The binder covers a helical surface of a DUF4296 domain-containing protein from Bacteroidota, where aliphatic and aromatic side chains lie among charged ones. All structures are modelled, and every gain, loss or lack of change in binding is a computed estimate rather than a measurement.

Target sequence: MITFLALTGGCISEKSEDKQITANDSLISLMVDIHLTEARLMQIRARGDNADTFAERLYDSLFEYHNCTRSSYELKLKALTANPEEYIQTYDSVIARIEQLKK

Starting binder sequence: MSEEEIADLFQGGYGSKEAFKKLKEYVKQLKEEKGMSNEEVLELFEEAIKGLPPFTRLVAILLVEALIKEVEEEEQ

Here is the predicted structure of the unmutated complex.
Amino acid sequence: MITFLALTGGCISEKSEDKQITANDSLISLMVDIHLTEARLMQIRARGDNADTFAERLYDSLFEYHNCTRSSYELKLKALTANPEEYIQTYDSVIARIEQLKK
Amino acid sequence: MSEEEIADLFQGGYGSKEAFKKLKEYVKQLKEEKGMSNEEVLELFEEAIKGLPPFTRLVAILLVEALIKEVEEEEQ
């Protein structure tokens, strides 16, 4: 009898659903942070304050935190918006997460 | 649809099937009823959103480009 034990290097679930959330979850998290940051910047500008130099530090920190680049995010947005139905579904997830934060 | 209404539609905290439907119908109106070219439509939206933050503007323009394509595909 030949017994061979396979070693697994991860604890990753291999189950997937039609609503795959793993890779999309990191994009949604970044979109949430960008959305909230830009909303804050608009509030600052509405008060008559200059937000421009502050804004660039916020964006730099956001991209660093998410371990990605501005240009890579722009490419992902371009791909996502090329199919508006996909963008709408993604944006619904963004809004749902933002609403959870308000609770 | 006014420039202020366009900017409000793309301003943060908002984006839905309803907003997307309004945008598509407006793009269709601009092209079919007012005879605007694709470039003229984009220029109108670019002017309307120029006060918005960079990524809000980027999404807006990318969505308008996609909507223009959908409207053209529906024309027979």
């Amino acid at each position: 009898m030949i017994t061979f034990l396979a070693l697994t290097g991860g604890c990753i679930s291999e189950k997937s659903e039609d609503k795959q959330i793993t890779a999309n979850d990191s994009l949604i998290s970044l979109m949430v942070d960008i959305h909230l940051t830009e909303a804050r910047l608009m509030q600052i500008r509405a008060r008559g304050d200059n937000a421009d130099t502050f804004a660039e530090r916020l964006y730099d920190s956001l991209f660093e935190y998410h371990n990605c680049t501005r240009s890579s995010y722009e490419l992902k947005l371009k791909a996502l918006t090329a199919n508006p139905e996909e963008y709408i579904q993604t944006y619904d997830s963004v809004i749902a997460r933002i609403e959870q934060l308000k609770k | 649809m006014s420039e202020e209404e366009i900017a409000d539609l793309f301003q943060g905290g908002y984006g839905s099937k309803e907003a997307f439907k309004k945008l598509k119908e407006y793009v269709k109106q601009l092209k079919e009823e007012k005879g605007m070219s694709n470039e003229e439509v984009l220029e109108l939206f670019e002017e309307a959103i120029k006060g918005l933050p960079p990524f809000t503007r980027l999404v807006a323009i990318l969505l308008v480009e996609a909507l223009i394509k959908e409207v053209e595909e529906e024309e027979q």

The binder's fourth helix runs from target E38 and Y59, past L77 and T81, to P84 and Y87. Each mutant is built on, and compared with, the best design so far, called the working design. Residues belong to the binder unless assigned to the target.

## Mutant 1

P54L/A66S improves predicted affinity and becomes the working design. At the start of helix 4, L54 keeps proline's contact with target Y59 and adds a backbone hydrogen bond to target E38, plausibly through the amide hydrogen that proline lacks. Farther along, S66 still lies against target P84, and its hydroxyl bonds to the backbone of target T81. Either could account for the gain.

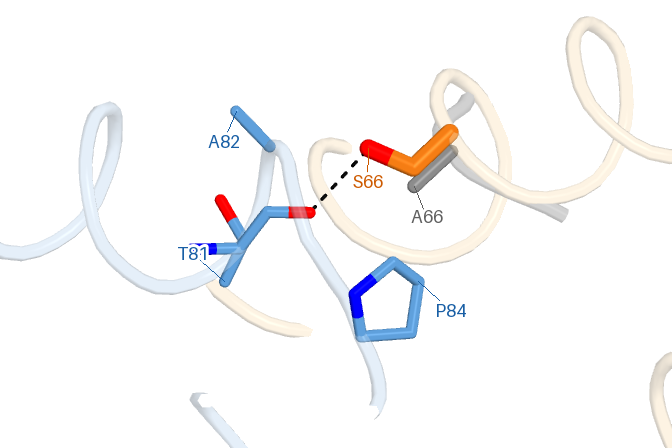
A66S near target T81, A82 and P84, with the old side chain gray, the new one orange and target residues blue. Each close-up shows one of several predicted models, with close polar atoms joined by dashes; a bond that most other predictions lack is treated as absent in the text.

## Mutant 2

Modelling places L52M/P53R far below the working design. In the loop before helix 4, M52 loses leucine's marginal contact with target M42 and R45. R53 retains proline's packing on target E38 and M42, reaches target L41 and forms a salt bridge with target D52, but sits near the like-charged target R45. Repulsion and lost loop rigidity may outweigh the new contacts.

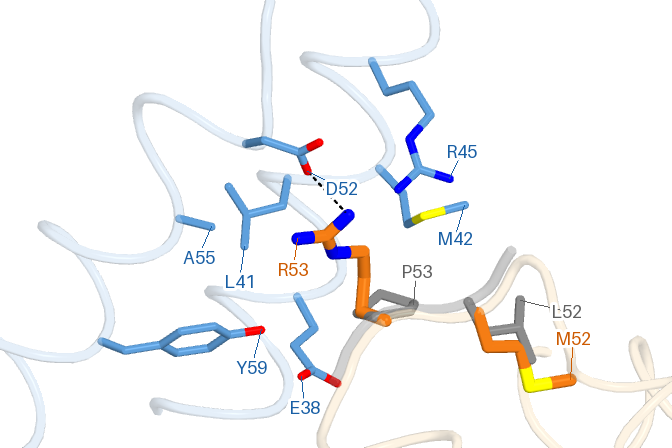
L52M/P53R near target E38, M42, R45 and D52.

## Mutant 3

The L52I/F55N mutant is predicted to bind far less well, and no reliable complex emerges. F55 had nestled among target I34, E38, Y59, F63, R70 and Y73. A small, polar asparagine probably cannot fill this largely hydrophobic pocket, although the loop substitution may also contribute.

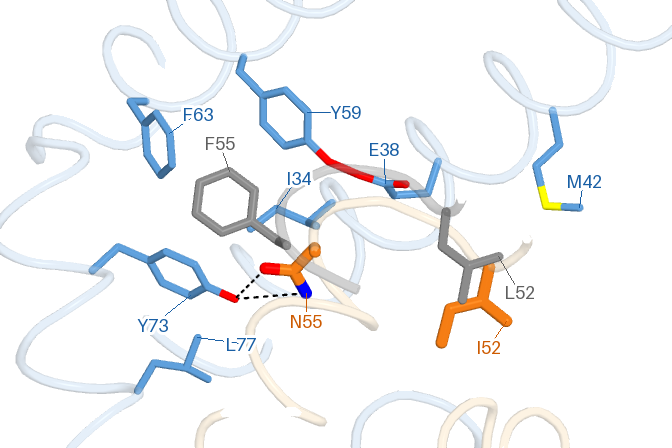
L52I/F55N with target I34, E38, Y59, F63 and Y73.

## Mutant 4

With G13W/Y14M/L63Q, computed affinity falls. W13 loses glycine's slight contact with target Y91, and M14 only grazes target Y87, against which tyrosine had packed. In helix 4, Q63 keeps target Y87 but gives up target T81 and P84, suggesting that an amide covers this patch less well than leucine.

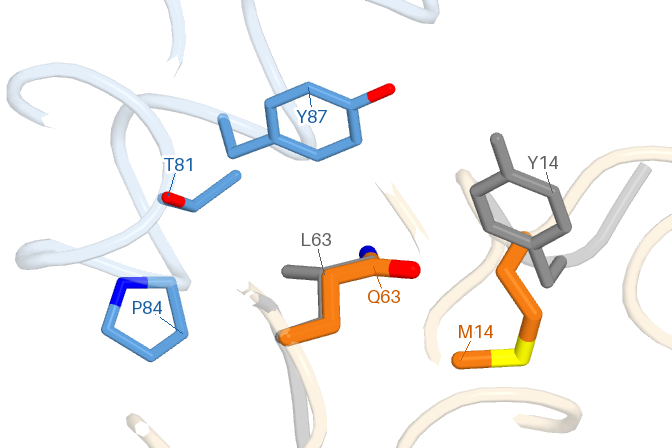
Y14M and L63Q near target T81, P84 and Y87.

## Mutant 5

Y14I/L58W ranks below the working design in predicted binding. I14 merely brushes target Y87 and I88, so the loop's aromatic packing is again lost. In helix 4, W58 meets only target E74, as leucine did, and its extra bulk finds no new partner.

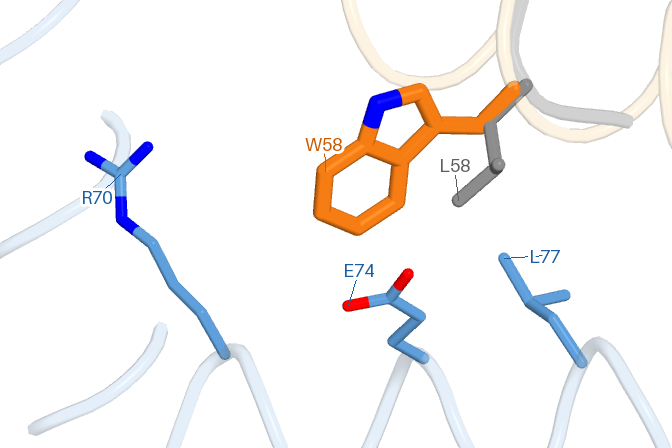
L58W near target R70, E74 and L77.

## Mutant 6

Y14R/L63Y is expected to bind about as well as the working design and is not retained. R14 leaves target Y87 without finding a stable partner, while Y63 trades target T81 for I88. F20 shifts from target P84 toward Y87 and Y91, and the L9 backbone bonds to target Y91. These gains and losses may cancel.

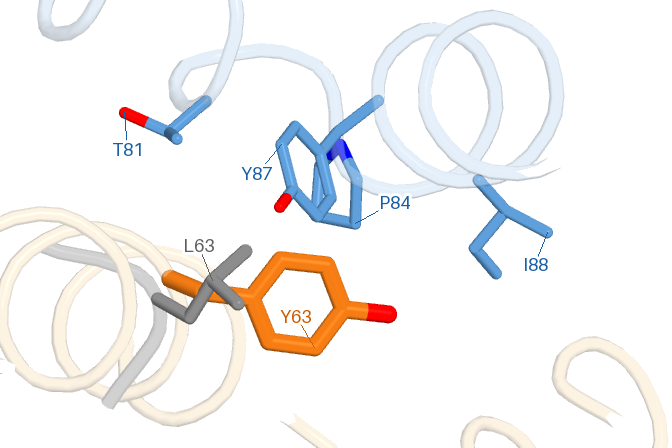
L63Y near target T81, P84, Y87 and I88.

## Mutant 7

For F55Y/L58W/S66I, predicted affinity drops sharply. Y55 stays in the pocket, exchanging packing on target E38 and R70 for E74, and W58 adds target L77. I66 still touches target P84 but has no hydroxyl for the target T81 backbone. That lost bond, or crowding by larger side chains, could explain the drop.

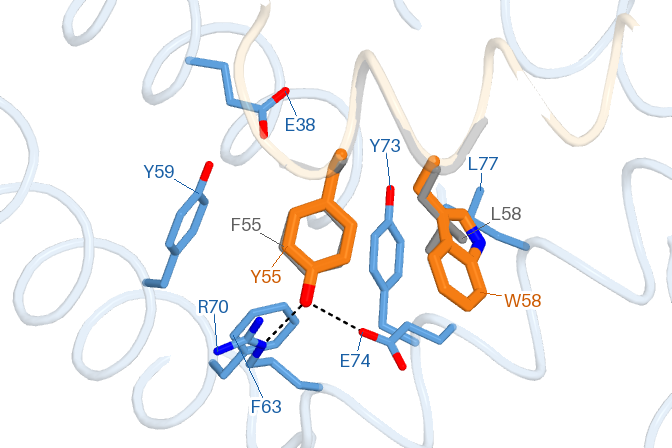
F55Y and L58W near target E38, Y59, F63, Y73, E74 and L77.

## Mutant 8

Calculations put K17L/F55L/T56L far below the working design, with no dependable binding mode. K17 had scarcely reached target I88, so the helix 4 changes are likelier causes. Leucine removes both the aromatic ring at 55 and the hydroxyl at 56 that had bonded to target E38.

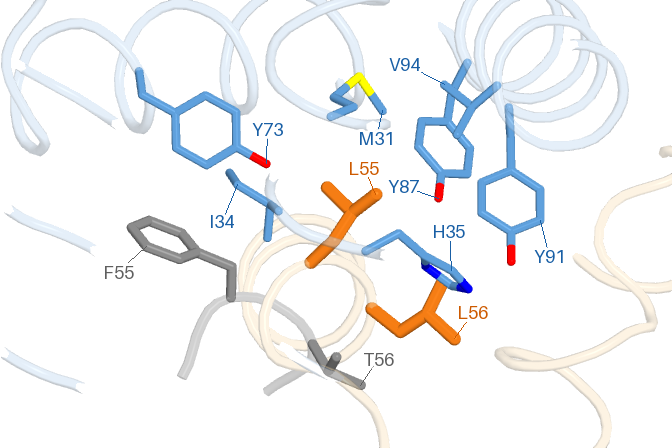
F55L and T56L with target I34, H35, Y73, Y87 and Y91.

## Mutant 9

The P53G/L54M/L58E mutant is predicted to associate far less readily. M54 preserves leucine's contacts, but G53 loses target M42 and hardly meets target E38. E58 replaces packing on target E74 with a likely repulsion. The G51 backbone bond to target R45 and the packing of F55 on target E38 also disappear, consistent with a looser loop.

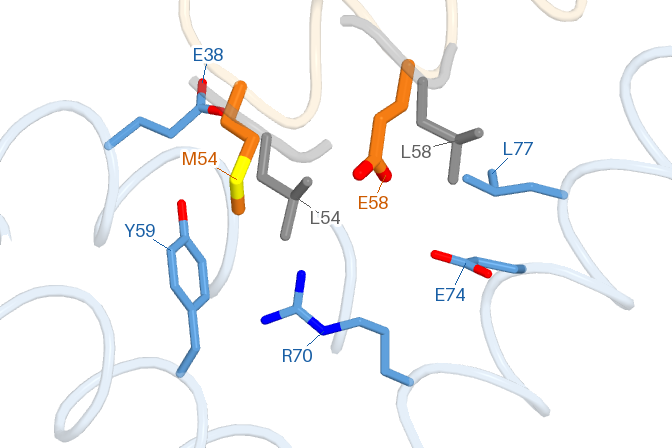
L54M and L58E near target E38, Y59, R70 and E74.

## Mutant 10

Y14A/T56R/V59F lowers predicted affinity. R56 replaces threonine's side-chain bond to target E38 with a salt bridge and reaches target M42 and the H35 backbone; Q11 also packs on target M42. However, A14 loses target Y87, F59 trades target L77 for T81, and S66 leaves target P84. The added contacts apparently fail to offset the disturbed packing.

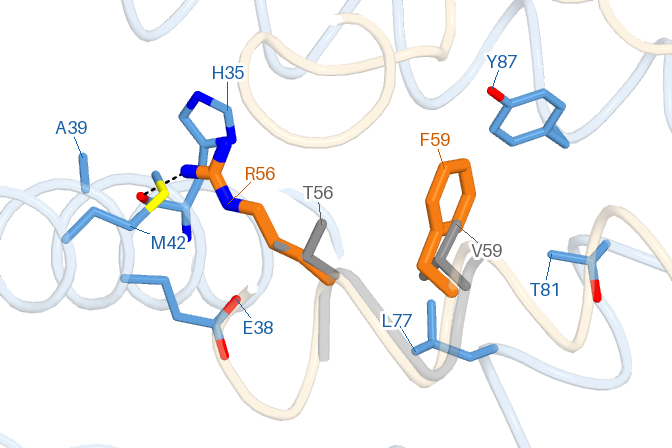
T56R and V59F near target H35, E38, M42, L77, T81 and Y87.

## Mutant 11

Modelling ranks Q11M/G15L/F20Y above the working design, which it replaces. M11 makes no lasting contact, L15 only skims target I88, and Y20 in helix 2 packs on target P84 and I88 as phenylalanine did. These side chains explain little, but G13 gains a backbone hydrogen bond to target Y87, so the loop may sit more favorably.

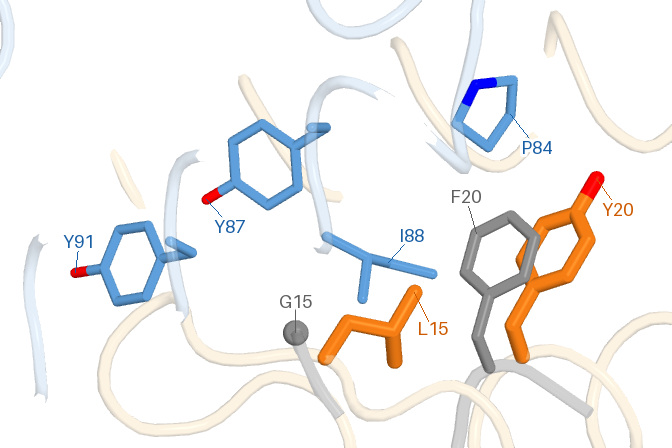
G15L and F20Y near target P84, Y87, I88 and Y91.

## Mutant 12

T56I/L58V/L63A is expected to bind far more weakly, and its placement on the target is uncertain. I56 cannot supply threonine's side-chain bond to target E38. V58 and A63 shorten the leucines that covered target E74 and target T81, P84 and Y87, respectively. Helix 4 probably loses support along much of its length.

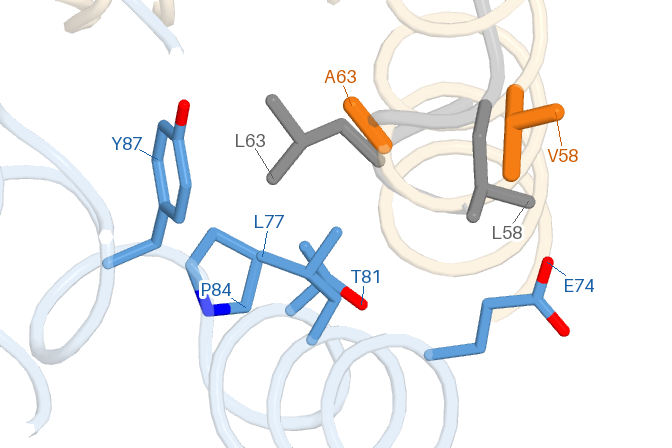
L58V and L63A laid onto the earlier design's pose, near target E74, L77, T81, P84 and Y87.

## Mutant 13

With L15G/L54P, which restores two starting residues, computed affinity declines. P54 loses the backbone bond to target E38 and most contact with target Y59. G15 drops its slight contact with target I88, and the backbone bonds from G12 and G13 to target H35, Y91 and Y87 vanish. S16 engages target I88, Y91 and D92, apparently without compensating. The result fits a benefit from either leucine.

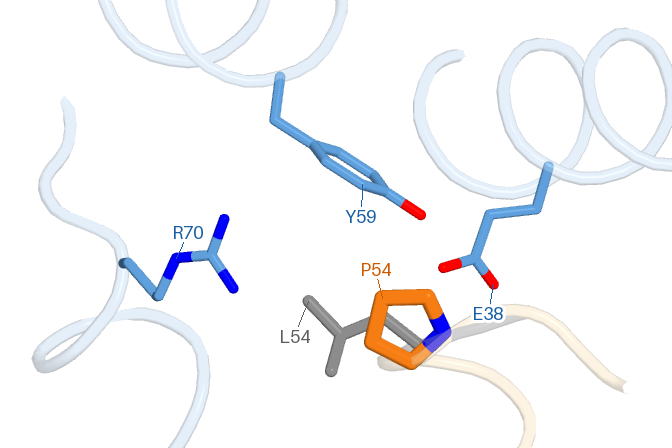
L54P near target E38, Y59 and R70.

## Mutant 14

G13V/F55Y/V59Q falls below the working design in predicted binding. V13 reaches target I95 and I98, but the backbone bonds of positions 12 and 13 are lost, as is Y14's packing on target Y91. Y55 stops packing on target E38 and hydrogen-bonds to target R70. Q59 keeps target L77, reaches Y91 and swaps packing on Y87 for a hydrogen bond. The loop may need glycine's flexibility, or burying an amide may be costly.

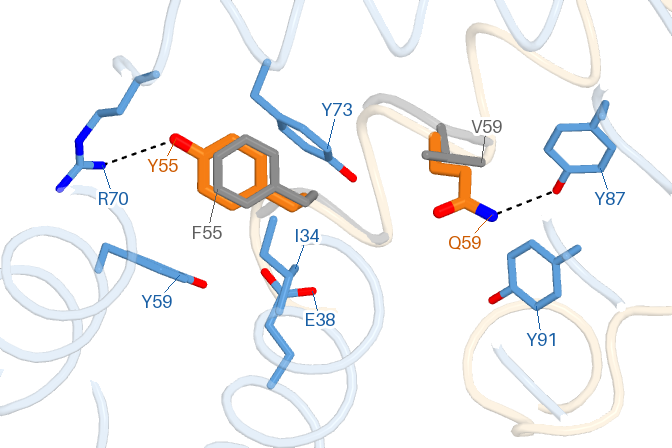
F55Y and V59Q near target I34, E38, R70, Y73, Y87 and Y91.

## Mutant 15

The D8E/K28R/F55Y mutant is predicted to associate more readily and is carried forward. Positions 8 and 28, in helices 1 and 2, make no persistent target contact before or after. Y55 keeps phenylalanine's contacts except target R70, while L15 settles against target Y87 and I88. The contacts do not clearly explain the gain, but tyrosine evidently can suit the pocket, which points to its companion substitutions in mutants 7 and 14.

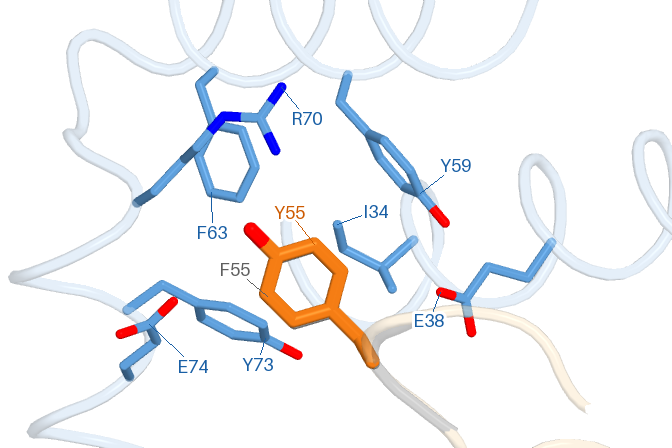
F55Y among target I34, E38, Y59, F63, R70 and Y73.

## Mutant 16

Y20F/P53F reduces predicted affinity. F20 matches tyrosine's packing on target P84 and I88, and F53 extends proline's contacts to target L41, R45 and A51. L15, however, loses its packing on target Y87 and I88. Proline's restraint of the loop may matter more than broader coverage, although the lost hydroxyl at 20 could contribute.

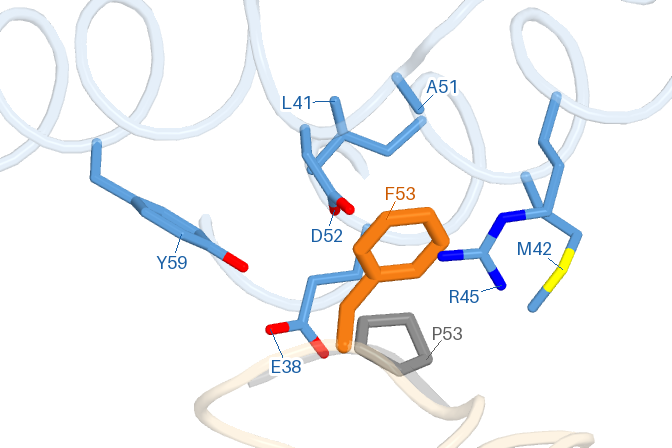
P53F near target E38, L41, M42, R45 and A51.

## Mutant 17

Calculations place Y14R/S66T above the working design, and both substitutions are kept. R14 retains tyrosine's contact with target Y91, adds target I95 and forms a salt bridge with target D92, although L15 and K17 lose their packing. T66 preserves serine's contacts with target T81 and P84. The salt bridge is a plausible source of the gain. Its absence in mutant 6 suggests that it depends on the surrounding sequence.

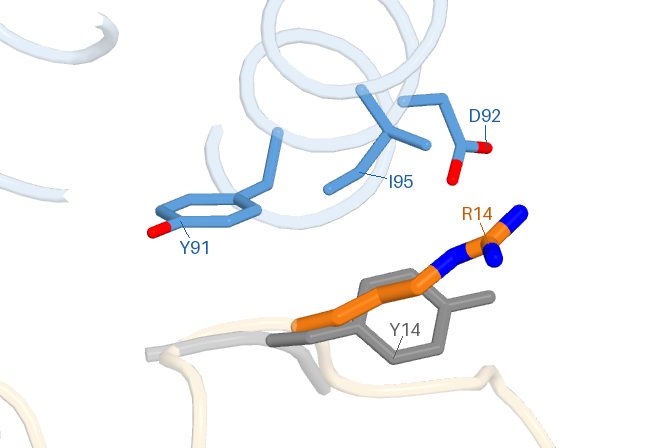
Y14R near target Y91, D92 and I95.

## Mutant 18

P53N/L62D is expected to bind less well. N53 hydrogen-bonds to target R45 and the E38 backbone, but loses target M42, and the G51 bond to target R45 disappears. In helix 4, D62 and E65 form salt bridges with target K78, while leucine's packing on target L77 is lost. Exposed polar contacts seem a poor exchange for hydrophobic ones here.

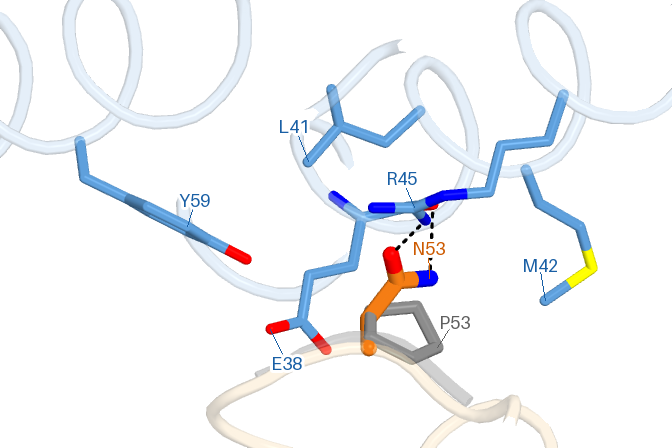
P53N near target E38, L41, M42 and R45.

## Final design

Mutant 17 is the best design overall, with a confidently modelled interface and much better predicted binding than the start. It carries D8E/Q11M/Y14R/G15L/F20Y/K28R/P54L/F55Y/A66T.

Final binder sequence: MSEEEIAELFMGGRLSKEAYKKLKEYVRQLKEEKGMSNEEVLELFEEAIKGLPLYTRLVAILLVETLIKEVEEEEQ

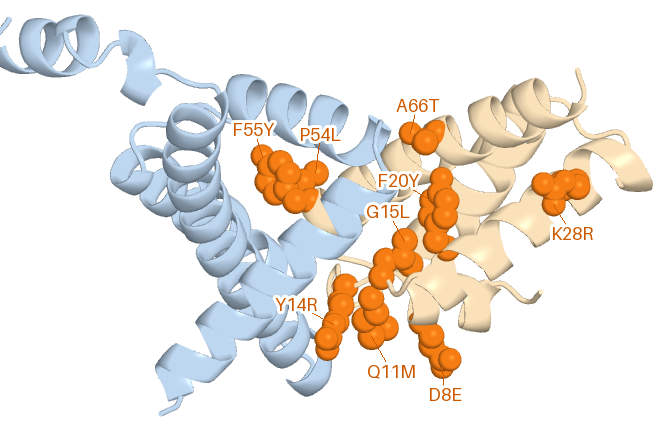
The final complex, with the target pale blue, the binder pale orange and side chains that differ from the start as orange spheres.

## What the target favors

The predictions favor an interface carried by helix 4. An aromatic ring at 55 fills the pocket of target I34, Y59, F63 and Y73, while the backbone of 54–56 and the T56 hydroxyl bond to target E38. Aliphatic L58, V59, L62 and L63 cover the stretch from target E74 to Y87. A small hydroxyl side chain at 66 reaches the target T81 backbone, and an aromatic residue at 20 rests on target P84.

In the loops, the models favor proline at 53 against target M42, glycines at 12 and 13 bonding to target H35, Y87 and Y91, and arginine at 14 where it can reach target D92.

Changes to avoid, by these predictions, include proline at 54, non-aromatic residues at 55, loss of the hydroxyl at 56 or 66, like charges beside target R45 or E74, and polar replacements along the aliphatic face. Because every mutant combines substitutions, these individual preferences remain inferences.